# Substitutions in a minibinder against YdaM

The starting design is an 87-residue minibinder, modelled against the putative diguanylate cyclase YdaM from Eubacteriales. All structures and binding effects described here are computed, not measured.

Target: MLQSEAVQARRKSKRFSLVLIDPELLQPFHNPWGRQAREHVQGIVAKVIKRVLLEGDNVVRYRGEGFLIFLPNAGSLTALLVADMIRRAVERTKWPGGMTVTVSAGVASYPDDGERLTELLKNLESALSRAKSEGRNQVHCVSVRL

Starting design: MKIKDRLALIQNPDTPVEEKVKAFRKIVKRLAKIVKKTGNENAIKYVKFLKKYDPEFAVQMKPELLTAIVEQILDDAGIPLEDATDD

This is the structural model for those sequences.
């Protein structure tokens, strides 16, 4: 009884989350702007992410066209909410040139999705891969089944 | 009214969207007061994001997700959902 309460207190005081964002560019049939359009999309997505995040949150470019977000003091449910806020904000952006842009996101939280960085990153990438394979424009977290 | 009752109102399909939005805003306002008293950084961060979230989208969440978010905030604050009131 007291041990269970002590365990929960320790978990609450040490949580952080990672969000991995991957932009998805759906372009008109004939698009001569290839790489420049992708770079422009990445710039706008970065601005959207920064407008959603709070002081103390961080975002960096990650493996090509993606973004890795660090959310201190946030568990899985907070991270899912933040990822969904970003996803919806990207959807609602007026994209130039008739482009349609969405993002897919994976979420992984310490300690629920791993107590080591390698485990967290593996589950993070697995969640993103699932979001893409299940139709894109969505958010997944391995440890939260909703 | 308790937070639990407002959650039930939002989850009732017969409730007009406008009433669901009002209930959501009252939940967020009450949560903000609770978390401010506790000083819990996780709970405070949750409520800041809820304040930024579009209320019309929030009331369209799956019922289990919205309830889980509210329960997590209250749990971080040390208050069971059954005991949370507007008072």
């Amino acid at each position: 009884m007291l041990q269970s309460e002590a365990v929960q207190a320790r978990r609450k005081s040490k949580r952080f989350s990672l969000v991995l964002i991957d932009p998805e560019l759906l372009q008109p049939f004939h698009n001569p702007w290839g790489r420049q359009a992708r770079e422009h999309v990445q710039g706008i997505v970065a601005k959207v992410i920064k407008r959603v995040l709070l002081e103390g949150d961080n975002v960096v470019r990650y493996r090509g066209e993606g973004f890795l977000i660090f959310l201190p003091n946030a568990g899985s449910l907070t991270a899912l909410l933040v990822a969904d806020m970003i996803r919806r904000a990207v959807e609602r952006t007026k994209w130039p040139g008739g482009m349609t842009v969405t993002v897919s996101a994976g979420v992984a939280s310490y300690p629920d999705d791993g107590e080591r960085l390698t485990e967290l990153l593996k589950n993070l990438e697995s969640a993103l891969s699932r979001a893409k394979s299940e139709g894109r424009n969505q958010v997944h977290c391995v440890s939260v089944r909703l | 009214m308790k937070i639990k009752d407002r959650l039930a109102l939002i989850q009732n399909p017969d409730t007009p969207v406008e009433e669901k939005v009002k209930a959501f805003r009252k939940i967020v306002k009450r949560l903000a007061k609770i978390v401010k008293k506790t000083g819990n950084e996780n709970a405070i961060k949750y409520v800041k994001f809820l304040k930024k979230y579009d209320p019309e989208f929030a009331v369209q969440m799956k019922p289990e997700l919205l309830t889980a978010i509210v329960e997590q905030i209250l749990d971080d604050a040390g208050i069971p959902l059954e005991d949370a009131t507007d008072d």

The binder's third helix lies against a largely hydrophobic target patch formed by Leu54, Leu77, Thr78, Leu81, Val82 and Met85. Its fourth and fifth helices and connecting loops reach the target's Lys12, Arg88, Arg92 and Leu146. Each mutant is built on and compared with the template, the best design so far. Substituted residues are always the binder's, and their contacts are on the target.

## Tyrosine in place of Glu41, methionine in place of Phe49

Glu41 grazes Asn73, while Phe49 packs against Leu54, Thr78, Leu81, Val82 and Met85. The pair's predicted effect is to weaken binding greatly, leaving no reliable pose. Flexible methionine may fill the patch less well than a ring, but neither substitution is isolated.

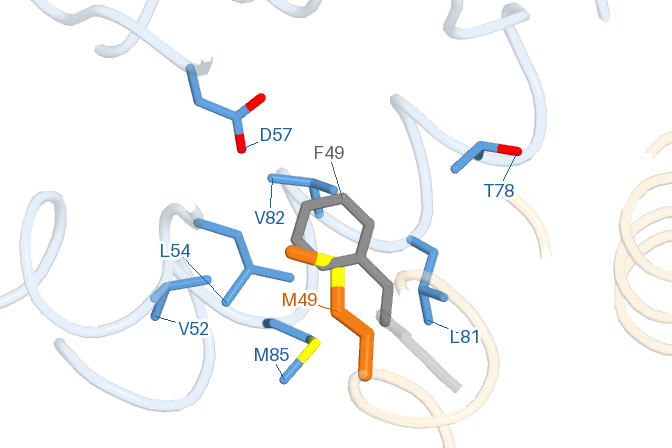
Methionine (orange) in place of Phe49 (gray), with target residues (blue) including Leu54, Leu81 and Met85. Here and below, any dashes link polar atoms that lie close in one sampled model; a bond that most other predictions lack is treated as absent in the text.

## Serine in place of Gln72 and Asp76

Gln72 brushes Arg15 and Leu77, and Asp76 rests against Lys12. This mutant is thought to be far less able to bind, and its placement is uncertain. These light contacts do not readily explain the loss.

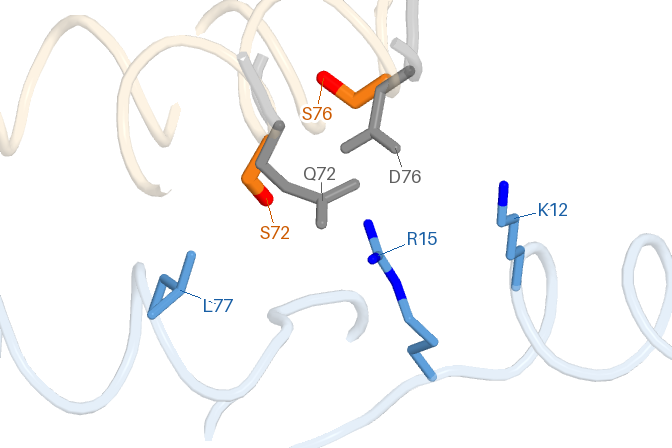
Serine in place of Gln72 and Asp76, with target Lys12, Arg15 and Leu77.

## Glycine in place of Tyr53, valine in place of Asp76

Tyr53, in a loop, packs on Leu81 and Met85 and hydrogen-bonds to Asp84; Asp76 touches Lys12. The mutant is predicted to be a much weaker binder than the template, without a dependable pose. Glycine removes both ring and hydroxyl, though valine may share the blame.

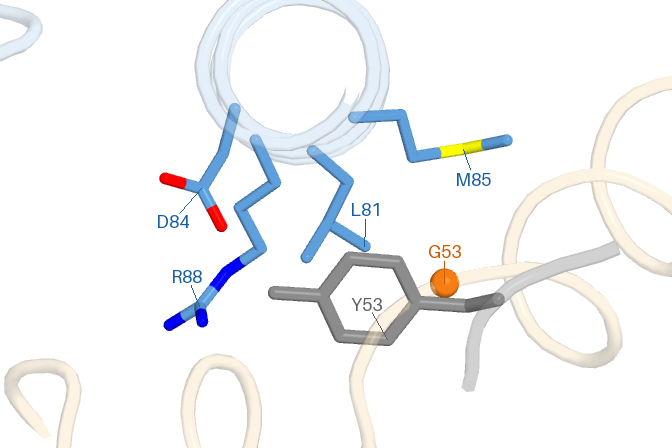
Glycine in place of Tyr53, with target Leu81, Asp84 and Met85.

## Glutamate in place of Lys45

Lys45 forms a salt bridge with Asp57, hydrogen-bonds to the Pro72 backbone and lies against Leu54 and Asn73. The substitution's computed effect is to weaken binding sharply. No clear pose emerges, probably because glutamate can make neither polar bond and faces a like charge on Asp57.

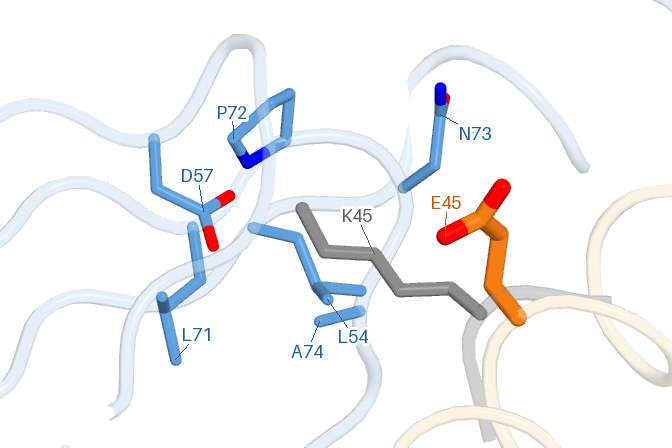
Glutamate in place of Lys45, with target Asp57, Pro72 and Asn73.

## Phenylalanine in place of Lys45, glutamine in place of Ala68

Lys45 bonds to Asp57 and Pro72, and Ala68 sits against Leu77. The pair is expected to leave the binder far less able to bind, with no settled placement. The lost charge, the added bulk at position 68, or both may be responsible.

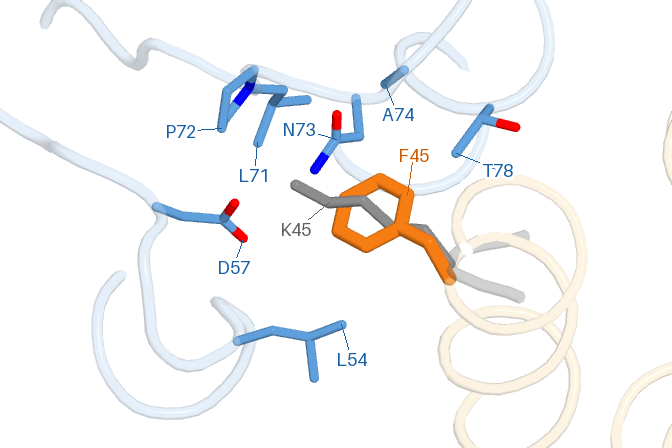
Phenylalanine in place of Lys45, with target Leu54, Asp57 and Pro72.

## Methionine in place of Lys62, lysine in place of Glu64

Lys62 rests on Leu146 and hydrogen-bonds to its backbone, while Glu64 only skims that residue. The mutant is modelled as a much weaker binder, with an uncertain pose. Methionine cannot donate that hydrogen bond, but the charge reversal at position 64 may also matter.

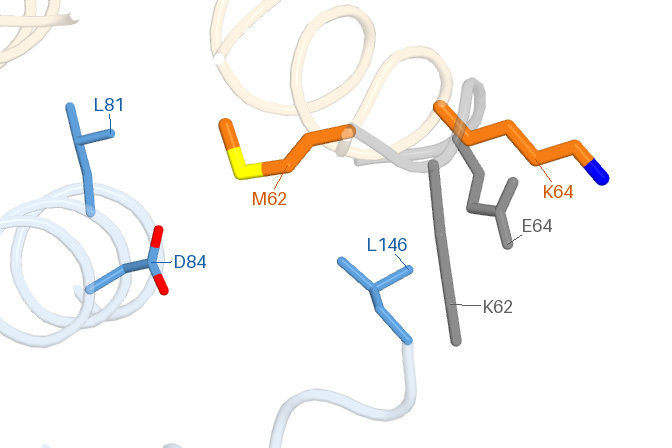
Methionine in place of Lys62 and lysine in place of Glu64, overlaid on the template's pose, with target Leu81, Asp84 and Leu146.

## Phenylalanine in place of Lys45, leucine in place of Ala68

Lys45 pairs with Asp57, and Ala68 meets Leu77. These substitutions are predicted to weaken binding severely, and no trustworthy pose results. Leucine suits Leu77 chemically, but it may be too large, or its effect may be masked by the missing lysine.

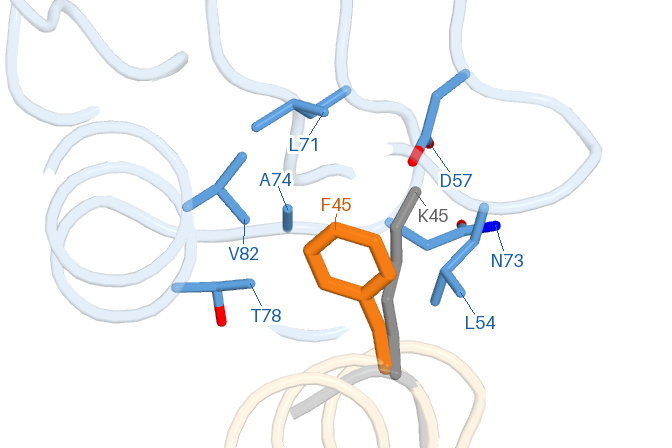
Phenylalanine in place of Lys45, overlaid on the template's pose, with target Leu54, Asp57 and Asn73.

## Phenylalanine in place of Ala68

Here Ala68, which touches Leu77, changes alone. The mutant is thought to be far less able to bind and has no well-defined pose. The likely reason is limited room beside Leu77, consistent with the glutamine and leucine mutants.

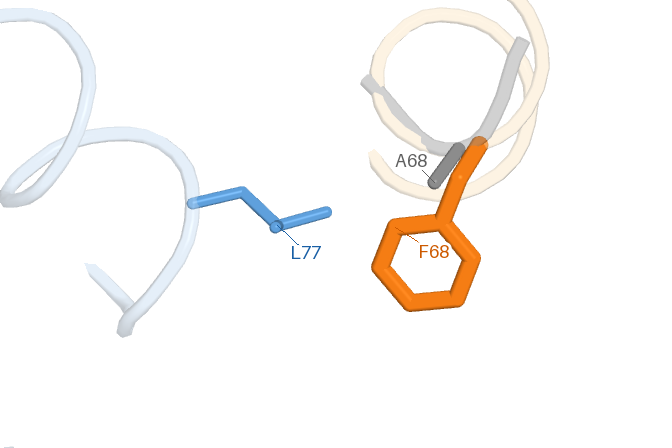
Phenylalanine in place of Ala68, overlaid on the template's pose, with target Leu77.

## Methionine in place of Lys45

Methionine approximates the shape of Lys45 but lacks the amino group that engages Asp57 and Pro72. The mutant is computed to be a much weaker binder, again without a reliable placement. A long side chain alone appears insufficient here.

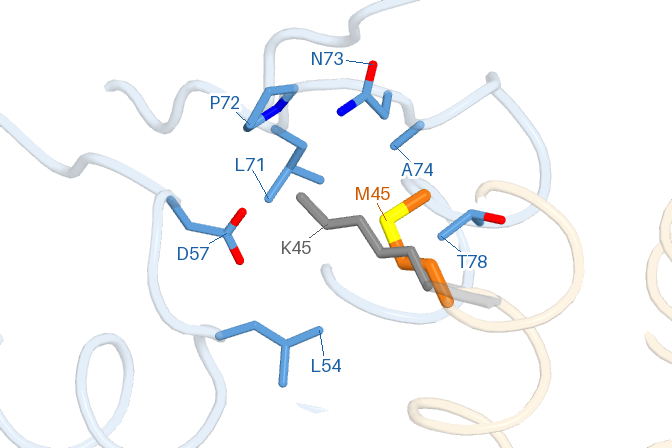
Methionine in place of Lys45, with target Leu54, Asp57 and Pro72.

## Leucine in place of Phe57

Phe57, in the fourth helix, lies against Arg88 and Arg92. The substitution's predicted effect is to strengthen binding greatly, and this mutant becomes the template.

Leu57 keeps the Arg92 contact. Elsewhere on the binder, Gln60 gains a backbone hydrogen bond to Arg88, Leu65 reaches Leu80 and Ile69 reaches Leu81, while Asn42 stops packing on Asn73. The smaller side chain may let the neighbouring helices settle closer to the target.

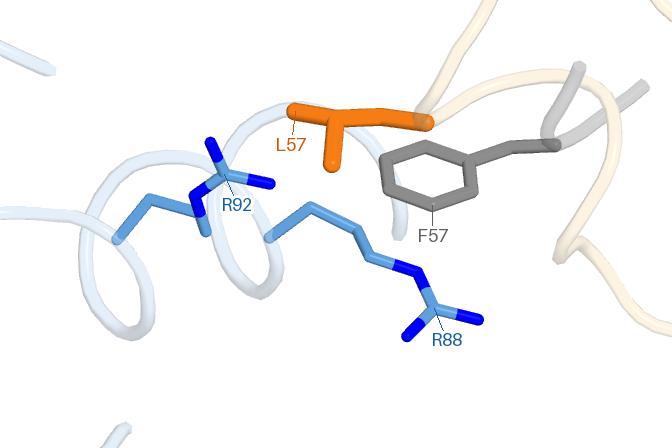
Leucine in place of Phe57, with target Arg88 and Arg92.

## Isoleucine in place of Lys45, phenylalanine in place of Gln60

In the new template, Lys45 contacts Leu54, Asp57 and Pro72, and Gln60 makes its backbone bond to Arg88. The mutant is expected to be less able to bind. Phe60 preserves the backbone bond, whereas Ile45 only grazes Asn73 and Thr78. The lost lysine bonds are the likelier cause, although the substitutions are not separated.

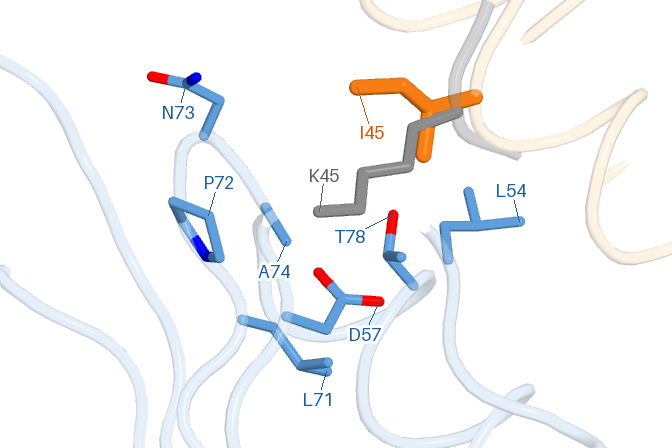
Isoleucine in place of Lys45, with target Asp57, Asn73 and Thr78.

## Valine in place of Tyr53

Tyr53 covers Leu81 and Met85 and bonds to Asp84. The mutant is predicted to be a far weaker binder than the template, with no dependable pose. Valine, like glycine, is presumably too short to cover this surface, and it offers Asp84 no hydroxyl.

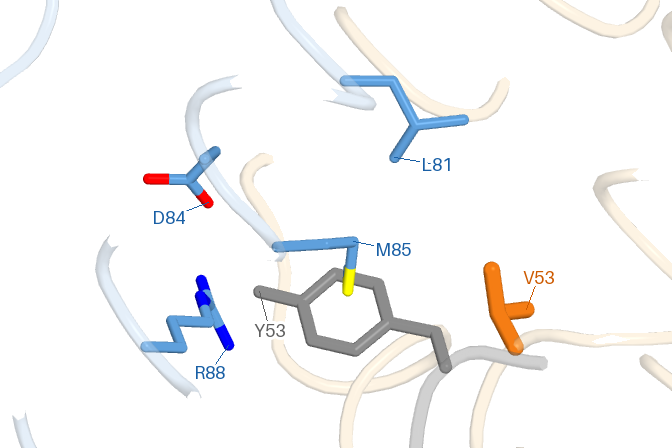
Valine in place of Tyr53, with target Leu81, Asp84 and Met85.

## Leucine in place of Lys62

Lys62 hydrogen-bonds to the backbone of Leu146, the last residue of the target chain. The modelled effect is to weaken binding sharply and leave the placement unresolved. As with methionine, losing the amino group near the chain end is a plausible cause.

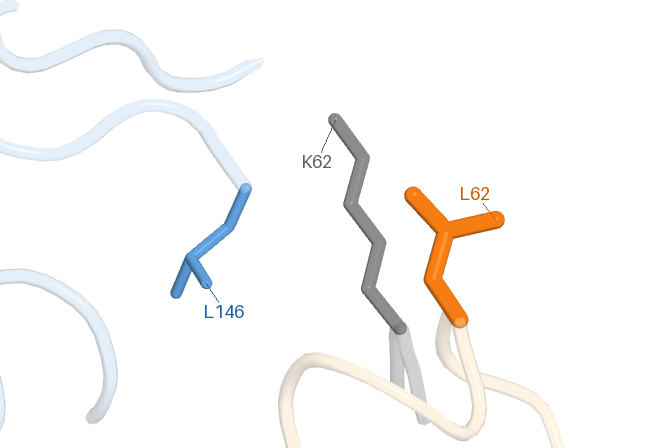
Leucine in place of Lys62, overlaid on the template's pose, with target Leu146.

## Glutamate in place of Leu50

Leu50 packs against Leu81. This substitution is thought to leave the binder far less able to bind. Glu50 still touches Leu81, and the binder's Tyr46 now does too, but Ile69 loses that contact and Lys62 loses its bond to Leu146. Burying a charge against leucine probably disturbs the surrounding packing.

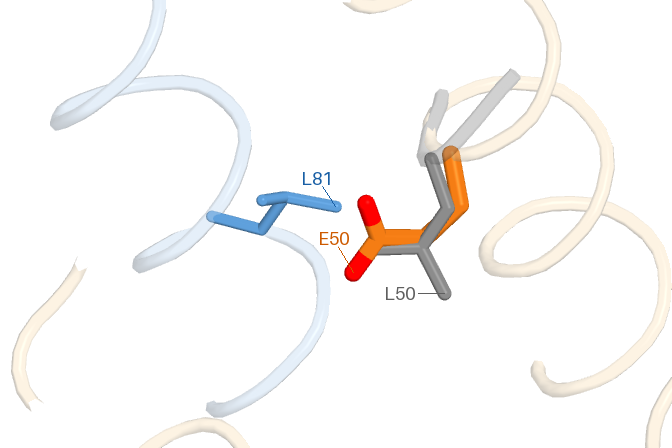
Glutamate in place of Leu50, with target Leu81.

## Methionine in place of Phe49, isoleucine in place of Glu64

Phe49 now touches Val52 as well as its original partners, and Glu64 rests on Leu146. The mutant is computed to be a much weaker binder, lacking a clear pose. Both Met49 mutants fare poorly, suggesting that the ring matters, though each carries another substitution.

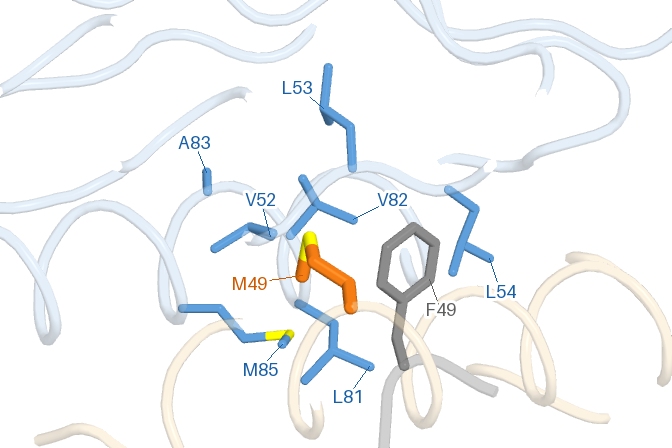
Methionine in place of Phe49, overlaid on the template's pose, with target Val52, Leu54, Leu81 and Met85.

## Alanine in place of Tyr46, tyrosine in place of Phe49

Tyr46 lies on Leu77 and Thr78, and Phe49 occupies the hydrophobic patch. The pair is predicted to strengthen binding, and both substitutions are carried forward.

Ala46 touches only Thr78. Tyr49 keeps most of the ring's packing, trades Thr78 for Leu53, and hydrogen-bonds to Asp57 and the Leu54 backbone. The binder's Asn42 regains Asn73 and Lys52 reaches Met85, while Lys45 leaves Leu54 and Gln60 loses its backbone bond. The new hydroxyl may satisfy polar groups bordering the patch, and alanine may make room, but their contributions cannot be separated.

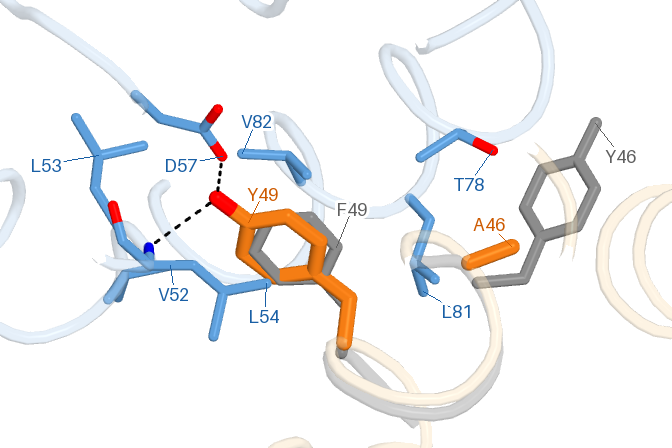
Tyrosine in place of Phe49 and alanine in place of Tyr46, with target Leu54, Asp57, Thr78 and Leu81.

## Final design and target preferences

The best design carries Ala46, Tyr49 and Leu57. It has a confidently modelled interface and is predicted to bind far better than the starting design.

Final design: MKIKDRLALIQNPDTPVEEKVKAFRKIVKRLAKIVKKTGNENAIKAVKYLKKYDPELAVQMKPELLTAIVEQILDDAGIPLEDATDD

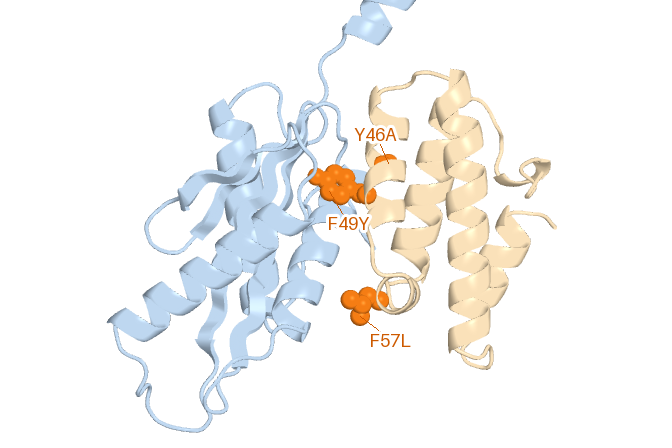
The final complex, with the target pale blue, the binder pale orange and the substituted side chains as orange spheres.

The predictions favor a hydrophobic centre with well-placed polar groups around it. On the binder, this means an aromatic ring at position 49, best as tyrosine accompanied by Ala46, and a nonpolar Leu50 against the target's Leu81. Lys45 supplies a positive charge for the target's Asp57, and Tyr53 combines packing with a hydrogen bond to the target's Asp84. Position 57 prefers leucine to phenylalanine beside the target's arginines, and position 68 suits a small residue. Lys62 appears worth keeping, although it is not among the final contacts.

The predictions argue against acidic or nonpolar residues at binder position 45, glutamate at 50, short side chains at 53, leucine at 62, bulk at 68 and, less certainly, methionine at 49.